# A nanobody on the surface of RutF

The surface we are covering belongs to RutF, an NADH-dependent FMN reductase. It spans an N-terminal helix, strands bearing two tyrosines, and several neighbouring loops, all contacted by a 117-residue nanobody.

The target: MIEATDFRNAMSLLTTAVNVVTTKGPSGRHGFTASAVCSVTDTPATLLVCMNQSARSHEYFVENKTLSVNVLGAQHEEVSNTFASPLPSEERFKKGVWGELKTGSPILEDALVSFDCEIEQTQEVGTHSVFMCRVVAIRQPERHDAGTESLVYFNRSYHQVGLVESR

The starting nanobody: QVQLVESGGGLVQSGDSLRLSCTASGRISYFLFFGWYRQAPGKRRELVADINNKGRPNYADSVKGRFTISRDNTKDTVYLQMNSLKPEDTAVYYCNAAEMDNEDSYWGKGTQVTVSS

A model of the two together, with the target as the first chain:
């Protein structure tokens, strides 16, 4: 039996991109900072998002059946912290500049890339839901050169990875 | 699973100092950041200060220059040094720990700070 603490410690060494996942519905805008995002298939374009069922915003993702994934750049550490904090939802959205694409789910205007999605299936695994998401729109800002850096999380700290010549 | 216990609150006079402590039952290095929040009667809970796992602090405008947040990973404790206290600082102060992928992680039960004029 693997203990939860041992599992979390081991998983902290699996380097991940940092994202802000959002939704919008009758109750307003909601979002949270997430590392558990993965490409599933490109036929049709599908990604997954894992979310703790106990999160305050979980019911809104389930009800709205839409979400966007906003991939964070190195400049977004404060946005990442804000969407991981206990601040009320509308206070969180004061960080960053937000728009929308097809679903109405908030799109971070200067994200590295944003995926606007419809939630097609939901599977429960232990404490979490796995949302299988059909990508219905993508926003990619004008291509930047060697100065563009991704925000990553490794060993319980933020780090940056360069787009070109990083190593 | 992780428990947060605040201490150091009390009744003081305007201009006095207090130091709050928040001790965790687990390692504080495992969290994205720790924060101090406060709630006055009839008001919403508001951020006072937070500190990330690299020790970088962030402060609300109302306390900047008067309050200092710090952490001691060897004691799994986060501190809030509150100087030049004002009556409007009167509130219950709560410690909070946040993790990646979890909106509601951990709260302490709070400690009362009362500043008389």
């Amino acid at each position: 039996m693997i203990e939860a603490t041992d599992f979390r410690n081991a998983m902290s060494l699996l380097t991940t991109a940092v994202n802000v996942v959002t939704t919008k519905g009758p109750s307003g805008r909601h979002g949270f900072t997430a590392s558990a995002v993965c490409s599933v298939t490109d036929t049709p374009a599908t990604l997954l998002v894992c979310m703790n069922q106990s999160a305050r915003s979980h019911e809104y993702f389930v009800e709205n059946k839409t979400l966007s994934v906003n991939v964070l750049g190195a400049q977004h550490e404060e946005v990442s912290n804000t969407f991981a904090s206990p601040l009320p939802s509308e206070e969180r959205f004061k960080k960053g500049v937000w728009g929308e694409l097809k679903t109405g789910s908030p799109i971070l205007e200067d994200a590295l890339v944003s995926f606007d999605c419809e939630i097609e299936q939901t599977q429960e695994v232990g404490t979490h839901s796995v949302f299988m998401c059909r990508v219905v729109a993508i926003r990619q800002p004008e291509r930047h050169d060697a100065g563009t850096e991704s925000l990553v999380y490794f060993n319980r700290s933020y780090h940056q990875v360069g787009l070109v010549e990083s190593r | 699973q992780v428990q947060l216990v605040e201490s150091g609150g009390g009744l003081v006079q305007s201009g006095d100092s207090l130091r709050l402590s928040c001790t965790a039952s687990g390692r504080i290095s495992y969290f994205l950041f720790f924060g101090w929040y406060r709630q006055a009667p009839g008001k919403r809970r508001e951020l006072v200060a937070d500190i990330n796992n690299k020790g970088r602090p962030n402060y609300a405008d109302s306390v900047k220059g008067r309050f200092t947040i710090s952490r001691d990973n060897t004691k799994d404790t986060v501190y809030l040094q509150m100087n030049s206290l004002k009556p409007e600082d009167t509130a219950v102060y709560y410690c909070n720990a946040a993790e990646m992928d979890n909106e509601d992680s951990y709260w302490g039960k709070g400690t009362q700070v009362t500043v008389s004029s």

Residues are numbered sequentially along each chain, not by an antibody scheme. Every structure and binding effect here comes from computation rather than measurement. Mutations are always in the binder, and each variant is compared with the parent, the best design so far.

## CDR3 and the target's arginines

Variant S29->D/K54->T/E103->D, scored against the target, shows a predicted gain in affinity. Binder E103 only rested against target A55. The shorter D103 hydrogen-bonds to target R56 and S57, packs against F32 and forms a salt bridge with R92. In CDR1, D29 turns a glancing contact with target R156 into another salt bridge, while position 54 stays peripheral. Both aspartates plausibly help, though we cannot divide the credit. This becomes the parent.

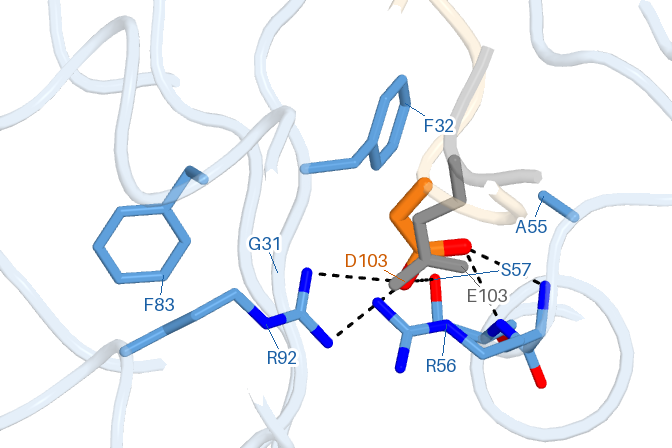
E103->D beside target F32, R56, S57 and R92, with the old side chain gray, the new one orange and target residues blue. Throughout, dashed lines are the polar contacts of just the one model drawn; the text goes by what most predictions agree on, which may be fewer bonds.

M100->L appears detrimental to predicted binding. Methionine lies against target V18, S35 and Y153; leucine keeps Y153 but trades the others for T33. Binder D101 also loses a backbone hydrogen bond to target N52. The site probably suits a flexible, unbranched chain.

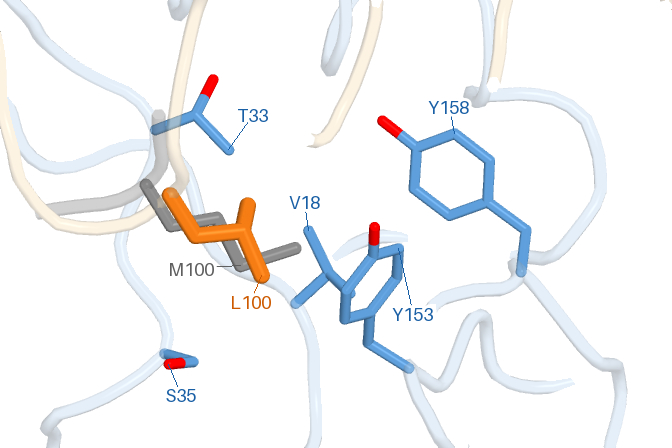
M100->L among target V18, T33, S35 and Y153.

By the model's reckoning, the Y30->E variant is a stronger binder than the parent. Tyrosine hydrogen-bonded to target T5 and leaned on R8 and R156. Glutamate gives up T5 but forms salt bridges with both arginines, so complementary charge seems worth more here than a ring. We carry E30 forward.

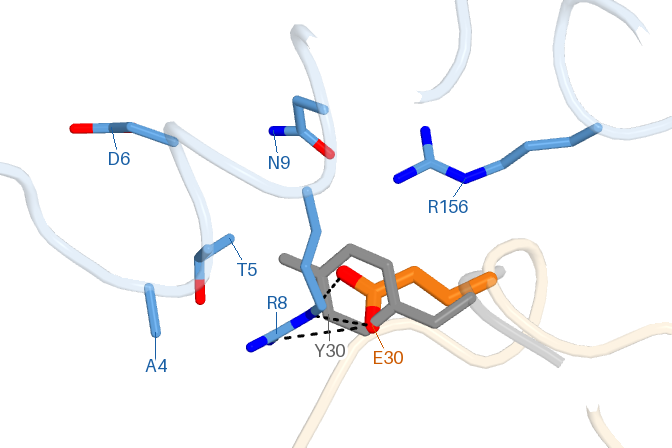
Y30->E near target T5, R8 and R156.

## The target's tyrosines and adjoining loops

Carrying L32->I, the binder is expected to bind worse than the parent. Leucine touches target Y153 and Y158, whereas isoleucine trades Y158 for A84, and binder D29, D101 and D103 each lose a backbone hydrogen bond. Branching closer to the main chain may disturb the fit.

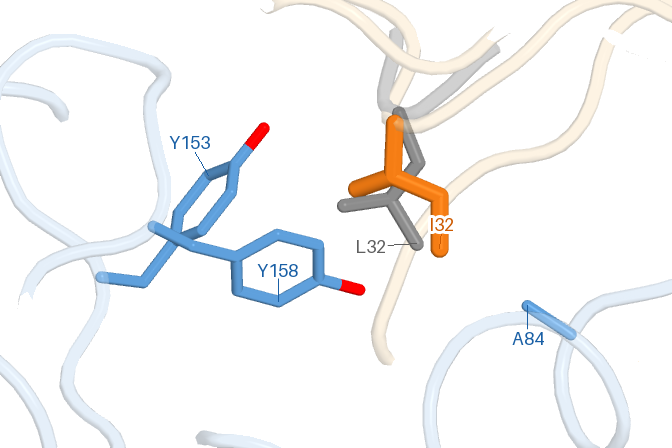
L32->I with target A84, Y153 and Y158.

With L32->I/N102->D/S105->D applied, predicted binding is greatly reduced. Isoleucine again leaves target Y158. D102 adds a hydrogen bond to target N52 and the formerly marginal position 105 gains a salt bridge with R56, but binder D101 and D103 lose hydrogen bonds involving the backbone. New polar contacts need not mean a better interface.

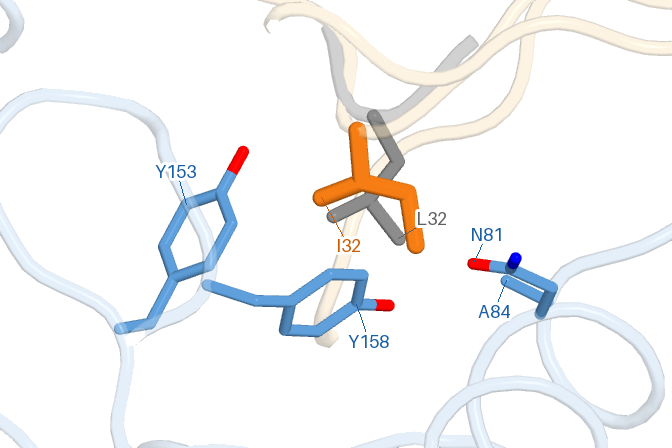
L32->I amid target N81, A84, Y153 and Y158.

Binding-wise, the I28->T/L32->I/A98->G variant is impaired in the model. Position 28 has no lasting contact before or after. Isoleucine shifts as before, glycine nearly lets go of target A84, and binder E30 loses its salt bridge to R156. No single cause stands out.

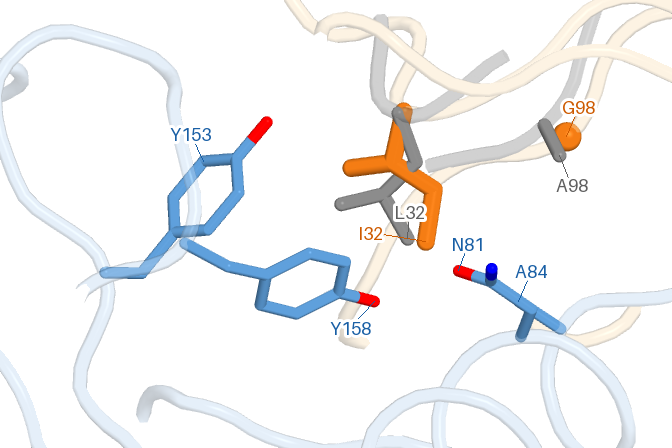
L32->I and A98->G near target A84, Y153 and Y158.

Variant N52->S/N102->D/D104->Y comes out with a large predicted loss in affinity. Binder position 52 only grazes the target either way. D102 hydrogen-bonds to target N52 and H128, but Y104 gives up the aspartate's packing against A55 and R56. Binder D101 and D103 again lose backbone bonds, which points toward CDR3.

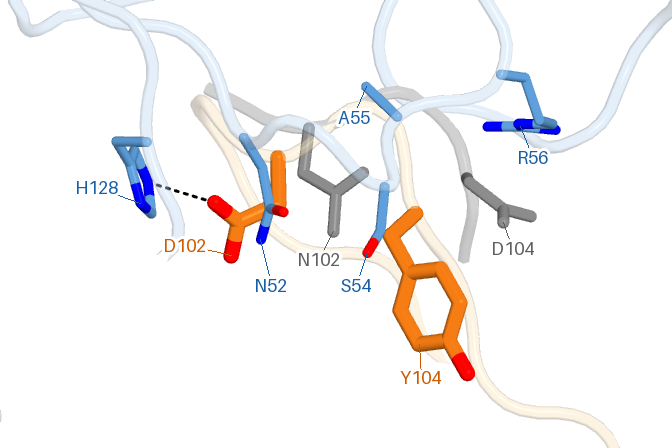
N102->D and D104->Y beside target N52, A55, R56 and H128.

L32->I/M100->L/D104->Y looks severely detrimental to modelled binding. This time isoleucine keeps both target tyrosines, but L100 leaves V18 and S35, and Y104 leaves A55 and R56. Binder D101 loses hydrogen bonds to the target backbone at T33, A36 and N52, suggesting a loosened loop.

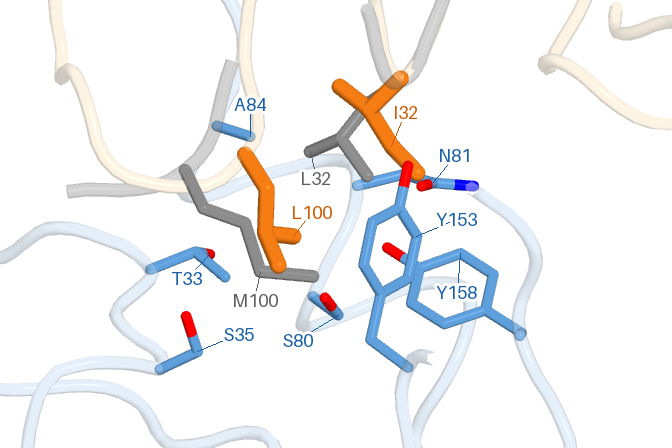
M100->L and L32->I among target T33, S35, Y153 and Y158.

## Along CDR3 and its flanks

By the model's estimate, the A98->G variant is a far weaker binder than the parent. Alanine's methyl group sits against target A84, which glycine scarcely reaches, and glycine may also make the loop floppier. The contacts do not explain why this mutation costs more alone than in the earlier triple.

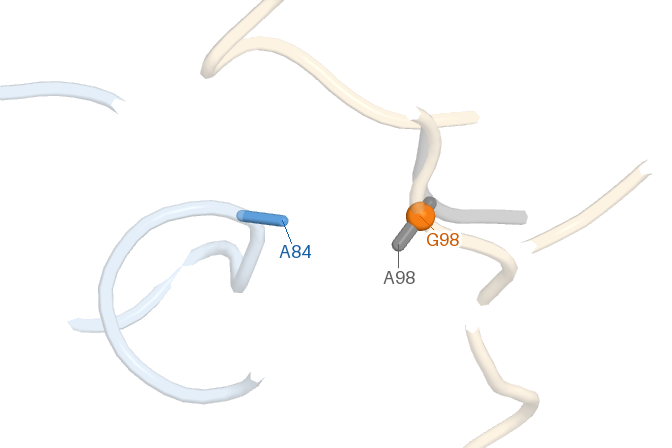
A98->G opposite target A84.

Carrying D104->Y alone, the binder is predicted to bind worse than the parent. Aspartate nestles against target A55 and R56, while tyrosine merely brushes S54, and binder D101 and D103 each lose a backbone bond. A small acid likely fits beside this arginine better than a bulky ring.

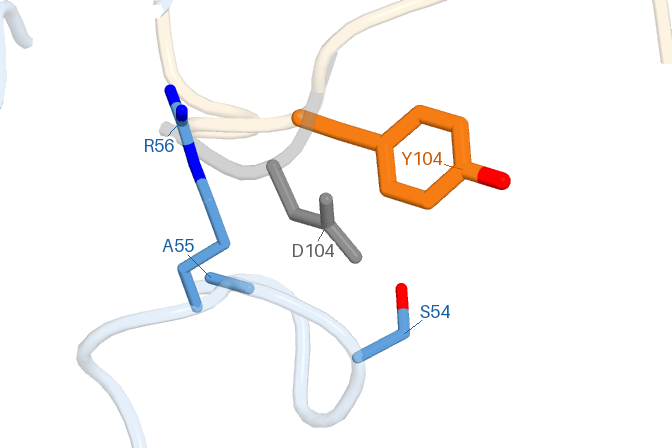
D104->Y near target S54, A55 and R56.

With F33->E/D103->E/S105->A applied, binding is expected to fall sharply. Binder F33 covered target N81, A84 and S85; glutamate holds only N81, adding a hydrogen bond. E103 retains the R92 salt bridge but loses its bonds to R56, and A105 sheds serine's faint contacts. Lost aromatic packing and an overlong acid are both plausible causes.

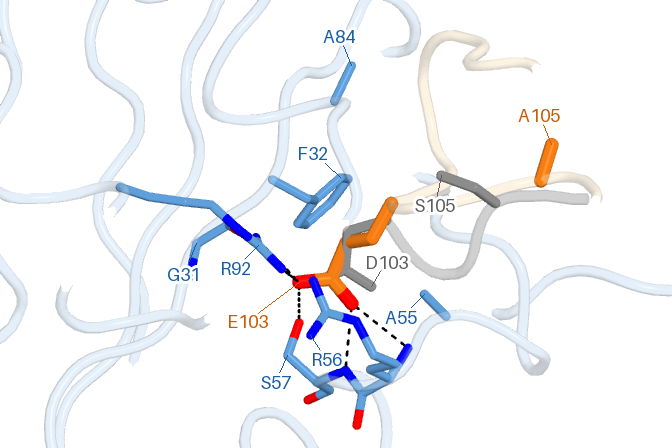
D103->E and S105->A with target R56, S57, A84 and R92.

For binding, the N52->E/N96->R/S105->Y variant is computed to be badly impaired. In the parent, binder N96 packs against target P86, S105 skims the same loop, and binder N52 grazes E77. The model cannot place the variant reliably, so crowding near P86 and repulsion from E77 remain guesses.

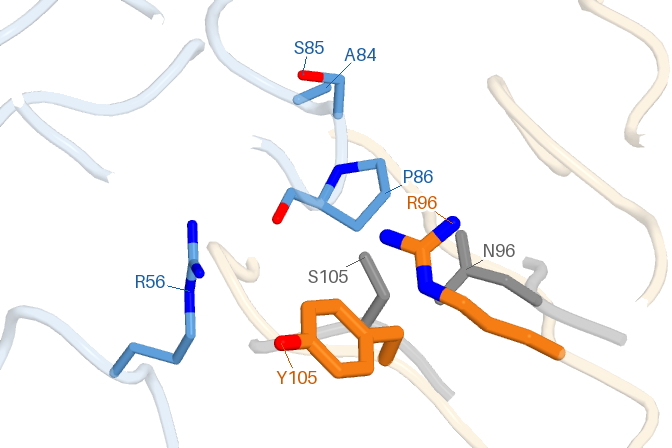
S105->Y and N96->R near target R56, A84, S85 and P86.

Variant N102->D, taken alone, shows a predicted loss in affinity. Aspartate keeps asparagine's packing against target N52 and adds a hydrogen bond. Yet binder D101 loses its backbone bond to that residue, as in both earlier variants with D102. Another charge in this acidic loop may shift its backbone.

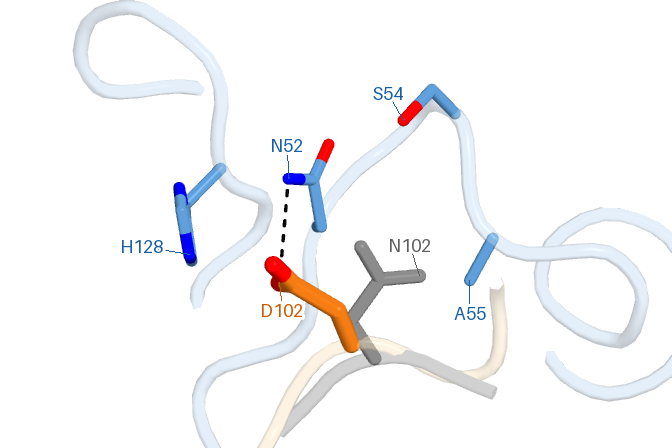
N102->D beside target N52, S54, A55 and H128.

## CDR2 and the neighbouring loops

F33->T/N53->D/D101->M appears very damaging to predicted binding. It removes the ring beside target A84, alters a hydrogen-bonding partner of Y153, and replaces the aspartate bonded to S35 and A36. With no trustworthy pose for this variant, we cannot single out a cause.

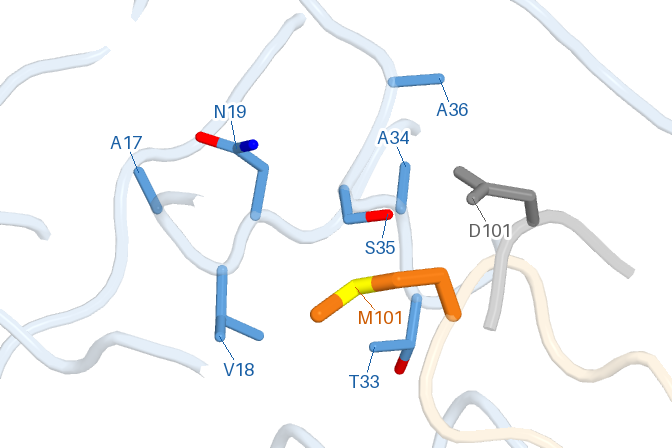
D101->M, laid onto the parent's pose, with target T33, A34, S35 and A36.

As the model sees it, the N53->V variant is a weaker binder than the parent. Asparagine hydrogen-bonds to target Y153 and the backbone of R156. Valine's side chain can do neither and just rests against S157, so this spot seems to need a polar group. Binder D29 also loses contacts with R156.

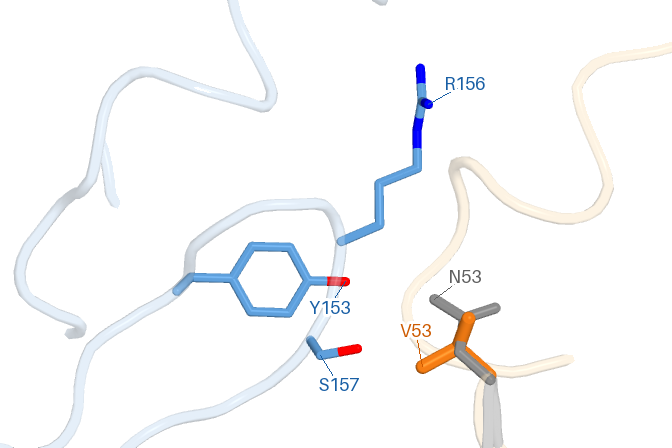
N53->V beside target Y153, R156 and S157.

Carrying N52->S, the binder is predicted to bind about as well as the parent, which we keep. Asparagine only grazed target E77, and serine has no persistent contact. Binder D29 loses its packing and backbone bond with R156 here too, so those may be dispensable.

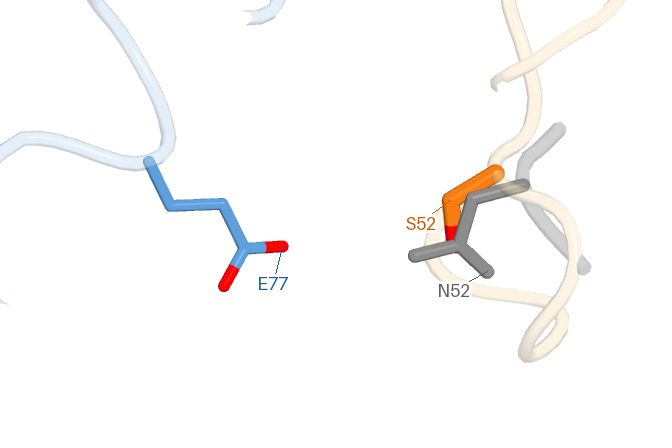
N52->S near target E77.

## The whole interface

The best design carries S29->D/Y30->E/K54->T/E103->D. It is predicted to bind far better than the start, with moderate confidence in the modelled interface.

Its sequence: QVQLVESGGGLVQSGDSLRLSCTASGRIDEFLFFGWYRQAPGKRRELVADINNTGRPNYADSVKGRFTISRDNTKDTVYLQMNSLKPEDTAVYYCNAAEMDNDDSYWGKGTQVTVSS

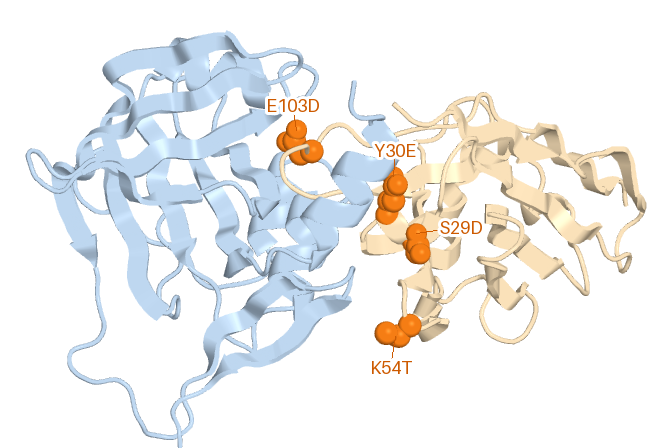
The final complex, with the target pale blue, the binder pale orange and side chains that differ from the start as orange spheres.

So what does RutF want? The predictions favor well-placed acids facing its arginines: glutamate at binder position 30 for target R8 and R156, and aspartate at 104 beside R56. Aspartates at 29 and at 103, the latter reaching target S57 and R92, also look useful, though neither is tested alone.

For packing, they favor binder L32 and M100 against target Y153, and A98 against A84. For hydrogen bonding, they favor binder N53, with a neutral N102 beside D101's bonds to the target backbone. Binder F33, N96 and D101 seem worth keeping, although they change only in combinations, while position 52 tolerates serine.

They disfavor isoleucine at binder position 32, leucine at 100, valine at 53, glycine at 98, tyrosine at 104 and aspartate at 102. Above all, be wary of a new side-chain contact that costs CDR3 its backbone hydrogen bonds.